# Mutating a minibinder against a HicB family antitoxin

The target was a HicB family antitoxin from a type II toxin-antitoxin system of Oceanospirillum; the sequence used may represent a single domain. Its binding site comprised a strand open to backbone pairing, the loop leading into it, and a neighbouring helix rich in acidic residues.

Target sequence: MKHKGYLGSVEFDLNQQLLHGKIEAVNDLVTYEAKDIAGLKTAFEEAVDDYLATCEEQGKVPDKPMNGSFNIRIGEELHKKVYLMSLEKGCSINDVIKQSVANYLEGKGRSAQLRIKDDIYLNMENIVSIKWDDECLLIGLNGGHPFYRVFVGEHDVELEAHAGVEVNEFHRIKRQITEYRGQ

Starting minibinder, 65 residues: SRLDRRLAYLRREYADVRVRERDGEIDVFAYDRDGRLRERYLVRIRERGGRRRATELLMPLRPMQ

Here is the predicted structure of the unmutated complex.
Amino acid sequence: MKHKGYLGSVEFDLNQQLLHGKIEAVNDLVTYEAKDIAGLKTAFEEAVDDYLATCEEQGKVPDKPMNGSFNIRIGEELHKKVYLMSLEKGCSINDVIKQSVANYLEGKGRSAQLRIKDDIYLNMENIVSIKWDDECLLIGLNGGHPFYRVFVGEHDVELEAHAGVEVNEFHRIKRQITEYRGQ
Amino acid sequence: SRLDRRLAYLRREYADVRVRERDGEIDVFAYDRDGRLRERYLVRIRERGGRRRATELLMPLRPMQ
């Protein structure tokens, strides 16, 4: 639920048969409850208005609803890297940061491990470049070996820094890398 | 309750905790051992037509001012 920029939660207490909630993402606590959904929405809107009025009376600046804008300090090294990335992508620094945060939050539930074969896994966070044609995928890696090669075919199964795979596995590996990197 | 937990915390952390209660409001003042007000905590409760709303403001004060 939203009112005047504030977000409100909806919960049900089965024991009391009561709907309740609180204003989200603020330091102050504002709660509301009612017996039905229509009443809960009204209680939420009244709670926001009561909160703002109470803050005014007490001379307190109300906690701002989270609107997606805030100040951060990321240090000189990361600032340079984000700037260079923005030039490469043809987008703003803000866009780079937004995408990076979204990826981090989403990626906490995702495996970065890419299975090449049953005994060969790569960490997709270490991939710095990819290049391919119909039969070869060249994976640029950060640290250790500079490149890893994936071929279509049964030959060269265990040479240094490369693997042969079936054509369906070749396309799977390529797809998983491109999806992880955001196209 | 949240109020009870807040009071227990304040009484553990501060030398003197004073509570004023009046119609629908609870106002809590926490003083340090020098007698300076360090935190103020206000609870305001409103009810109308089976709807209940509560506002709890935490108002920390600067130690030097």

At the start, the binder's fourth strand paired with the target's backbone at Leu29, Thr31 and Glu33, while side chains from its third and fourth strands reached the target helix. Each mutant was made from, and compared with, the best design so far, called the template. All structures and binding effects described here were predicted by computation, and none was measured in an experiment.

## 1. p.Leu57Ser

Leu57, on the binder's fourth strand, nestled among target Asp28, Tyr51, Thr54 and Cys55. Replacing it with serine greatly reduced predicted binding. The mutant could not be placed reliably on the target, probably because a small, polar side chain could not cover the surface that leucine had buried.

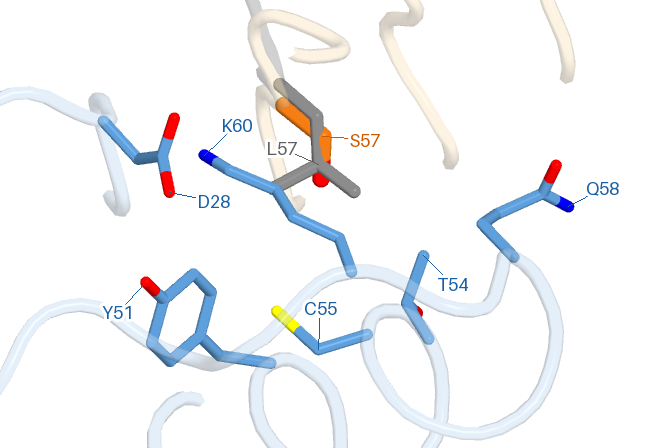
The p.Leu57Ser mutant laid onto the template's pose, with the old side chain gray, the new one orange, and target residues including Asp28, Tyr51, Thr54 and Cys55 blue. Each close-up shows one of several predicted models, with close polar atoms joined by dashes; some don't hold up in repeat predictions, and the text doesn't count them.

## 2. p.Leu57Arg

The same leucine, lying between target Asp28 and the helix, was changed to the longer, positively charged arginine. Predicted binding was sharply reduced, and no dependable pose emerged. Although an aspartate was nearby, pairing with it apparently could not repay the cost of burying a charge. Leucine stayed.

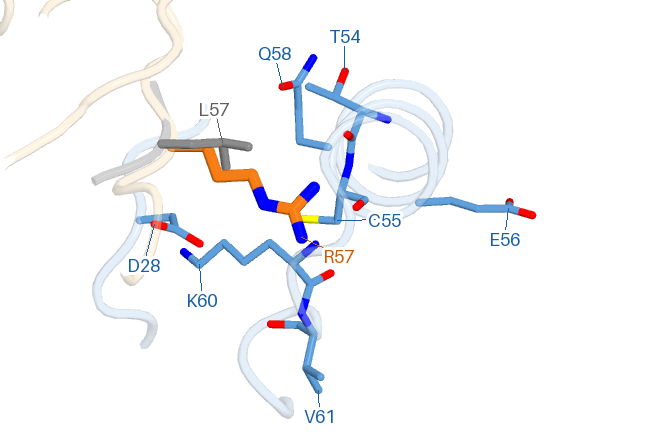
The p.Leu57Arg mutant laid onto the template's pose, near target Asp28, Thr54, Cys55 and Lys60.

## 3. p.Met59Glu

Met59, in the loop after the binder's fourth strand, only grazed target Gln58. With glutamate there, predicted binding was essentially unchanged, and the template was kept. The new residue merely brushed target Lys60, suggesting that this position was too peripheral for either side chain to matter much.

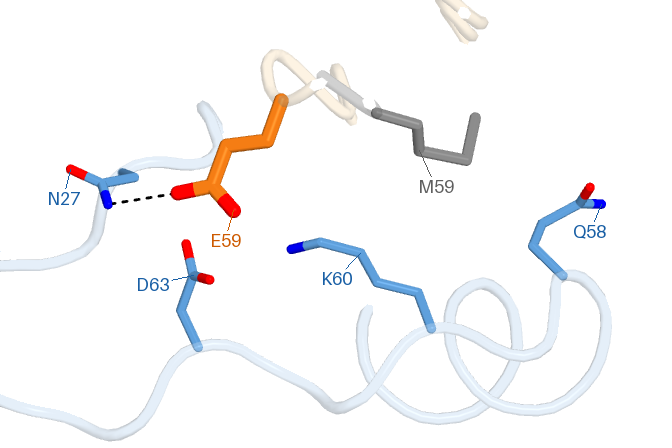
The p.Met59Glu mutation with target Asn27, Gln58, Lys60 and Asp63.

## 4. p.Arg40Gln/p.Glu56Val/p.Leu57Trp

Binder Arg40, on the third strand, made glancing contact with target Gln58. On the fourth, Glu56 lay against target Leu29 and paired with its backbone, while Leu57 sat between target Asp28 and the helix.

Together, the mutations reduced predicted binding severely and were discarded. There was no trustworthy pose to inspect. Tryptophan may have been too bulky for an already sensitive position, but its effect could not be separated from the others.

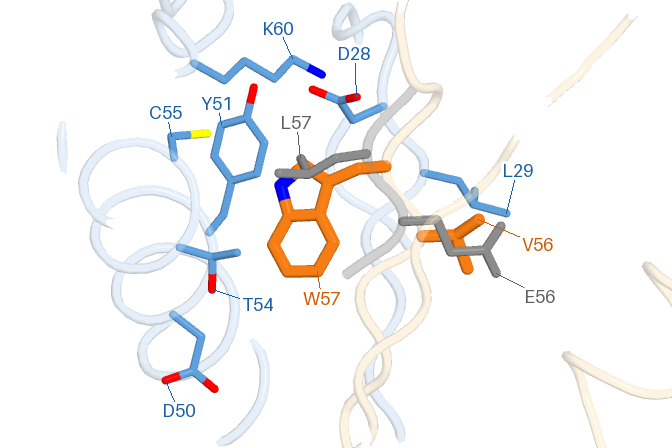
The p.Glu56Val and p.Leu57Trp mutations with target Asp28, Leu29, Tyr51, Thr54 and Cys55.

## 5. p.Arg44Pro

From the binder's third strand, Arg44 touched and hydrogen-bonded to target Thr54 and formed a salt bridge with target Glu57. Proline left predicted binding greatly reduced, with no reliable placement of the binder, so arginine remained. Proline lacks a backbone amide hydrogen and restricts backbone geometry, so it may have distorted the strand as well as removing those contacts.

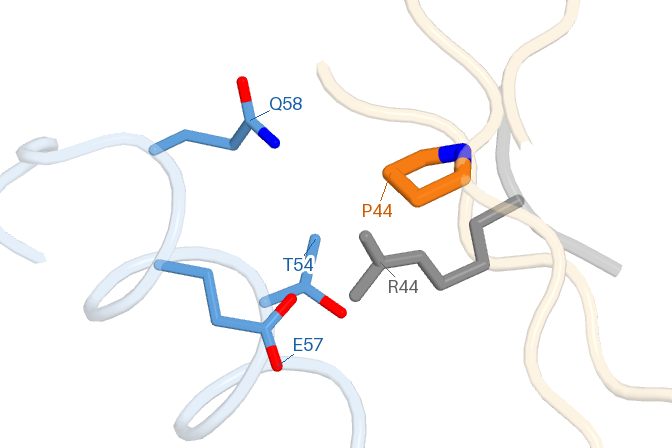
The p.Arg44Pro mutation with target Thr54, Glu57 and Gln58.

## 6. p.Arg52His

Binder Arg52, on the fourth strand, rested against target Glu33 and shared a backbone hydrogen bond with it. Predicted binding was about unchanged with histidine, which was not carried forward.

The binder shifted, bringing His52 against target Lys35. Binder Arg51 lost its contacts with target Thr42, Ala43 and Glu46, while binder Arg48 gained salt bridges to target Glu46 and Asp50. One arginine seemingly compensated for another along the acidic helix.

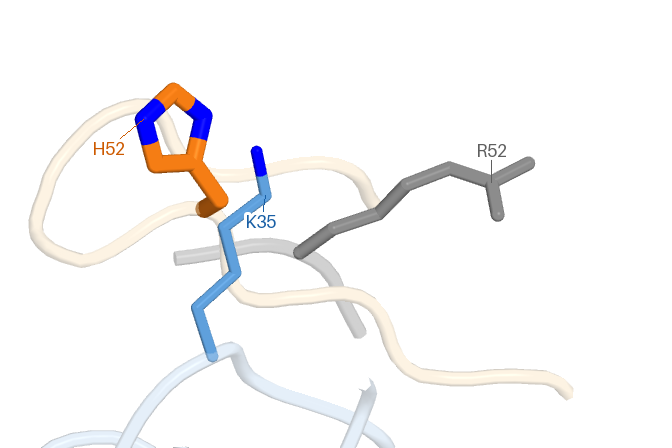
The p.Arg52His mutation beside target Lys35, with the old binder laid onto the new pose.

## 7. p.Glu56Phe

Binder Glu56 held a charged side chain against target Leu29 while their backbones paired. Phenylalanine improved predicted binding, and this mutant became the template.

Phe56 kept the same contacts, but its nonpolar ring probably suited the leucine better. The pose also moved: Arg5, on the binder's first helix, gained a salt bridge to target Asp13, a hydrogen bond to Gln16 and contact with His20. Meanwhile, binder Arg2 left target Leu29, binder Leu42 left target Gln58, and binder Arg44 lost its hydrogen bond to target Thr54. The benefit may therefore have extended beyond the mutated residue.

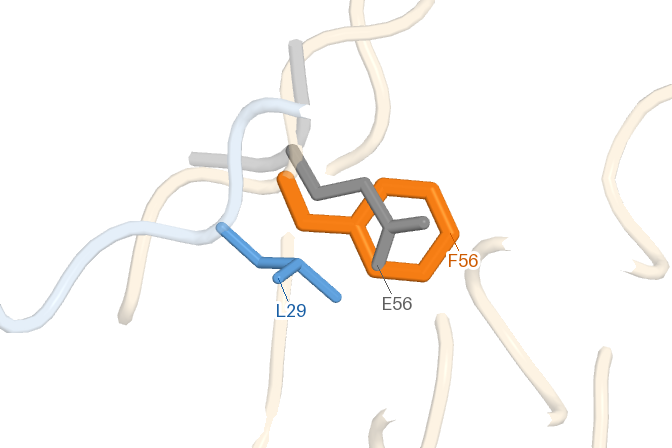
The p.Glu56Phe mutation beside target Leu29.

## 8. p.Arg44Lys

In this template, binder Arg44 lay across target Thr54 and Gln58, hydrogen-bonding to the latter. Lysine left predicted binding effectively unchanged and was not adopted. It touched both residues without that hydrogen bond, and binder Arg53 gained one to the backbone of target Ala43. Arginine itself thus seemed dispensable, consistent with proline having disturbed the backbone.

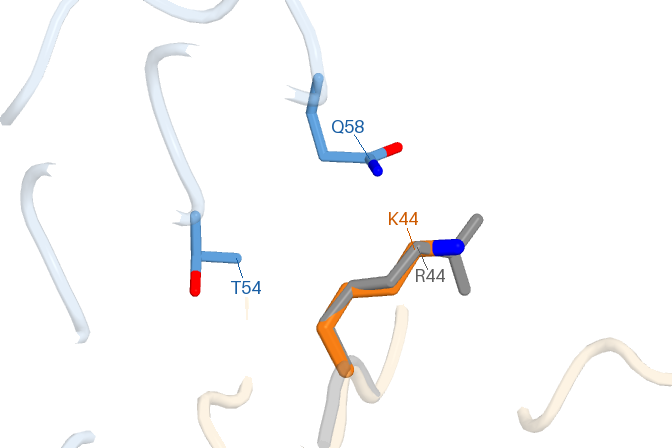
The p.Arg44Lys mutation with target Thr54 and Gln58.

## 9. p.Arg6Glu/p.Arg48Lys/p.Thr55Arg

Arg6, on the binder's first helix, touched target Thr31. Arg48, on its third strand, contacted target Glu46 and formed a salt bridge with Asp50, and Thr55, on its fourth, met target Thr54. Predicted binding was improved by the combination, which became the template.

Glu6 lay against target Leu29 and Thr31 and hydrogen-bonded to the threonine, whereas Lys48 made no lasting contact. Arg55 reached target Val30 and Ala47, hydrogen-bonded to the Thr31 backbone and formed a salt bridge with Asp50. Binder Arg46 exchanged its own bridge to Asp50 for a hydrogen bond to target Thr54. This mutant alone could not show which mutation helped.

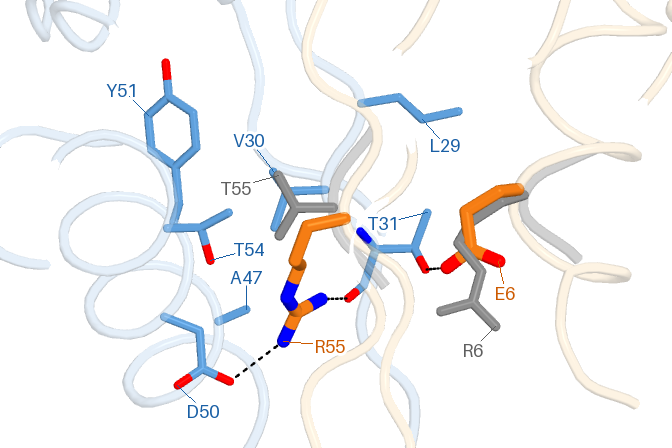
The p.Arg6Glu and p.Thr55Arg mutations with target Leu29, Val30, Thr31, Ala47 and Asp50.

## 10. p.Arg55Thr

Binder Arg55, with its contacts to target Val30, Thr31, Ala47 and Asp50, was returned to threonine. The reversion improved predicted binding and was carried forward.

Thr55 settled against target Val30, Tyr51 and Thr54. Binder Arg46 recovered its salt bridge to target Asp50 in place of the Thr54 hydrogen bond. Binder Arg51 and Arg53 gained contact with target Glu46 and Val30, respectively, although binder Leu57 lost target Tyr51. A compact, beta-branched residue probably suited the strand and left room for the surrounding arginines. The previous gain thus appeared to come from p.Arg6Glu, p.Arg48Lys or both, despite the attractive contacts of Arg55.

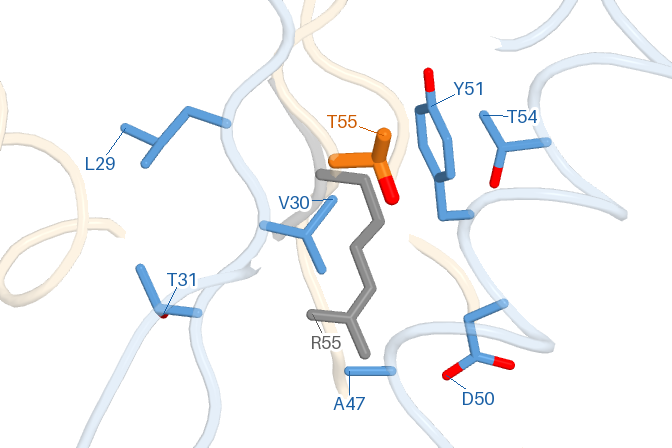
The p.Arg55Thr mutation with target Val30, Ala47, Asp50, Tyr51 and Thr54.

## 11. p.Glu6Leu

Binder Glu6 touched target Leu29 and hydrogen-bonded to Thr31. With leucine in its place, predicted binding was greatly reduced, so glutamate was retained.

Leu6 found no stable partner, and the pose changed. Binder Arg5 lost target Gln16, His20 and Thr31, while binder Leu42 and Arg44 resumed contacts seen in the starting design. The glutamate's hydrogen bond, which leucine could not make, may have helped hold the binder helix in place.

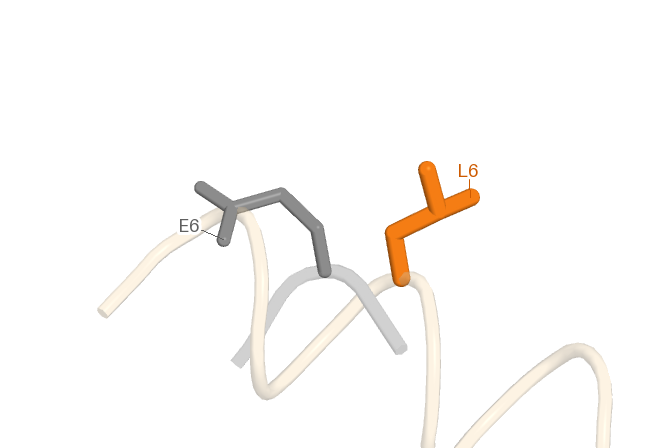
The p.Glu6Leu mutation, with the old binder laid onto the new pose and no target residue near enough to draw.

## 12. p.Ser1Met/p.Arg12Lys/p.Thr55Ile

The binder's terminal Ser1 had no persistent target contact, its helical Arg12 formed a salt bridge with target Glu11, and its Thr55 touched target Val30, Tyr51 and Thr54. Predicted binding was practically unchanged in this mutant, and the template stood.

Met1 remained unengaged and Lys12 preserved the salt bridge. Ile55, also beta-branched, kept threonine's partners and added target Asp50, while binder Arg53 lost target Val30. Both interface substitutions apparently conserved what mattered, though offsetting effects could not be excluded.

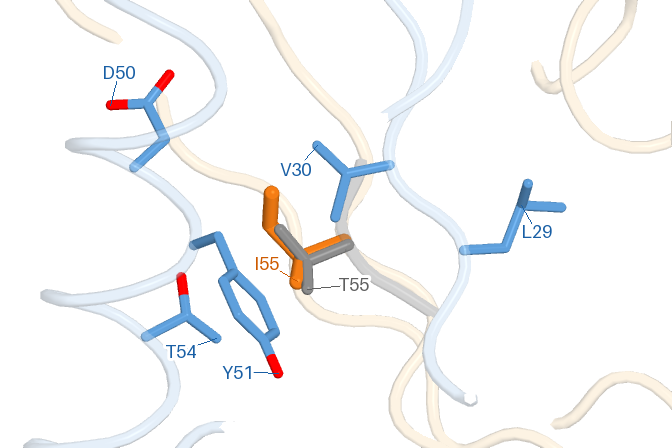
The p.Thr55Ile mutation with target Leu29, Val30, Asp50, Tyr51 and Thr54.

## 13. p.Tyr9His/p.Leu10Met/p.Ala54Trp

On the binder helix, Tyr9 hydrogen-bonded to target His20 and lay against it, Gly21, Lys22, Leu29 and Thr31. Binder Leu10 also touched target Leu29, and Ala54, on the fourth strand, skimmed target Leu29 and Val30. Changing all three reduced predicted binding drastically, and none was kept.

In the altered pose, His9 and Met10 were disengaged, and binder Arg5 and Glu6 lost contacts too. Trp54 paired with the backbone of target Thr31 and touched Glu33. Loss of the tyrosine may have released the helix, or the tryptophan may have forced the shift; the mutations were not tested separately.

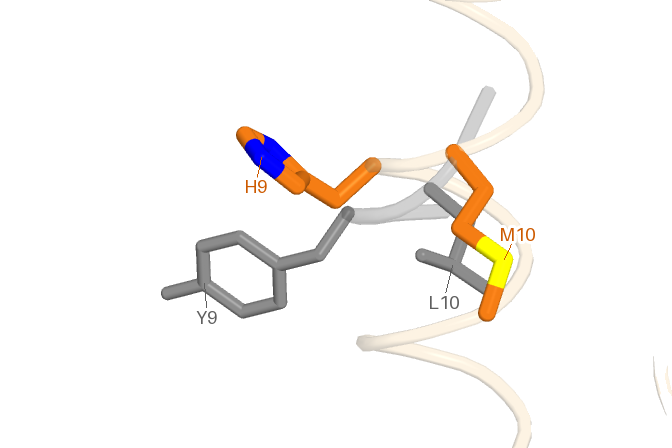
The p.Tyr9His and p.Leu10Met mutations, with the old binder laid onto the new pose and no target residue close enough to show.

## 14. p.Phe56Leu

Binder Phe56 met target Leu29 through both packing and backbone pairing. Leucine left predicted binding roughly unchanged, so phenylalanine stayed. Both interactions survived, suggesting that nonpolar character mattered more here than an aromatic ring.

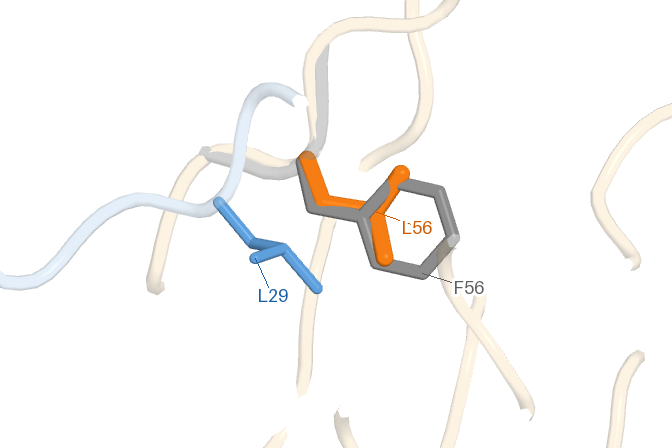
The p.Phe56Leu mutation beside target Leu29.

## 15. p.Thr55Tyr

Binder Thr55, against target Val30, Tyr51 and Thr54, was changed to tyrosine. Predicted binding was reduced, and threonine was kept. Tyr55 retained those partners and added target Asp50, but binder Arg53 no longer lay against target Val30 and Asp50, nor binder Arg51 against target Glu46. Like arginine at this position, the large side chain probably gained contacts at its neighbours' expense.

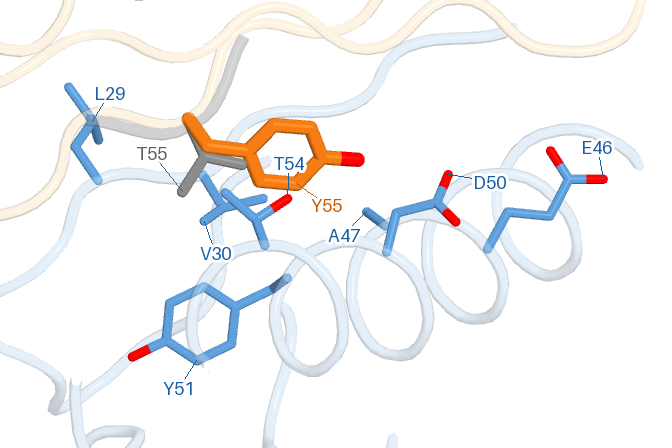
The p.Thr55Tyr mutation with target Val30, Glu46, Asp50, Tyr51 and Thr54.

## The best design and what the predictions favored

The best design was mutant 10, which differed from the start by p.Arg6Glu/p.Arg48Lys/p.Glu56Phe. Its predicted binding was greatly improved over the starting design, and its interface was modelled with confidence.

Final sequence: SRLDRELAYLRREYADVRVRERDGEIDVFAYDRDGRLRERYLVRIREKGGRRRATFLLMPLRPMQ

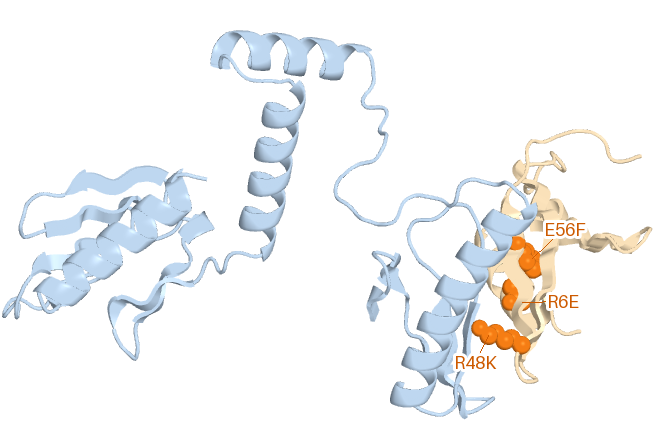
The whole final complex, with the target pale blue, the binder pale orange and side chains differing from the start shown as orange spheres.

The predictions favored a binder that engaged this target with both its fourth strand and its first helix. On the strand, that meant backbone hydrogen bonds to target Asp28 and Leu29, a compact beta-branched threonine or isoleucine at binder position 55, a nonpolar phenylalanine or leucine at 56, and leucine at 57. On the helix, glutamate at 6 was preferred beside target Thr31. Binder Arg5, Tyr9 and Leu10 completed that patch, although their individual contributions were not isolated. Binder Arg46, Arg51 and Arg53 supplied positive charge along the target's acidic helix.

The predictions tolerated lysine at binder position 44, histidine at 52 and glutamate at 59. They argued against proline at 44, serine or arginine at 57, large side chains at 55, and changes that loosened the binder helix from the target.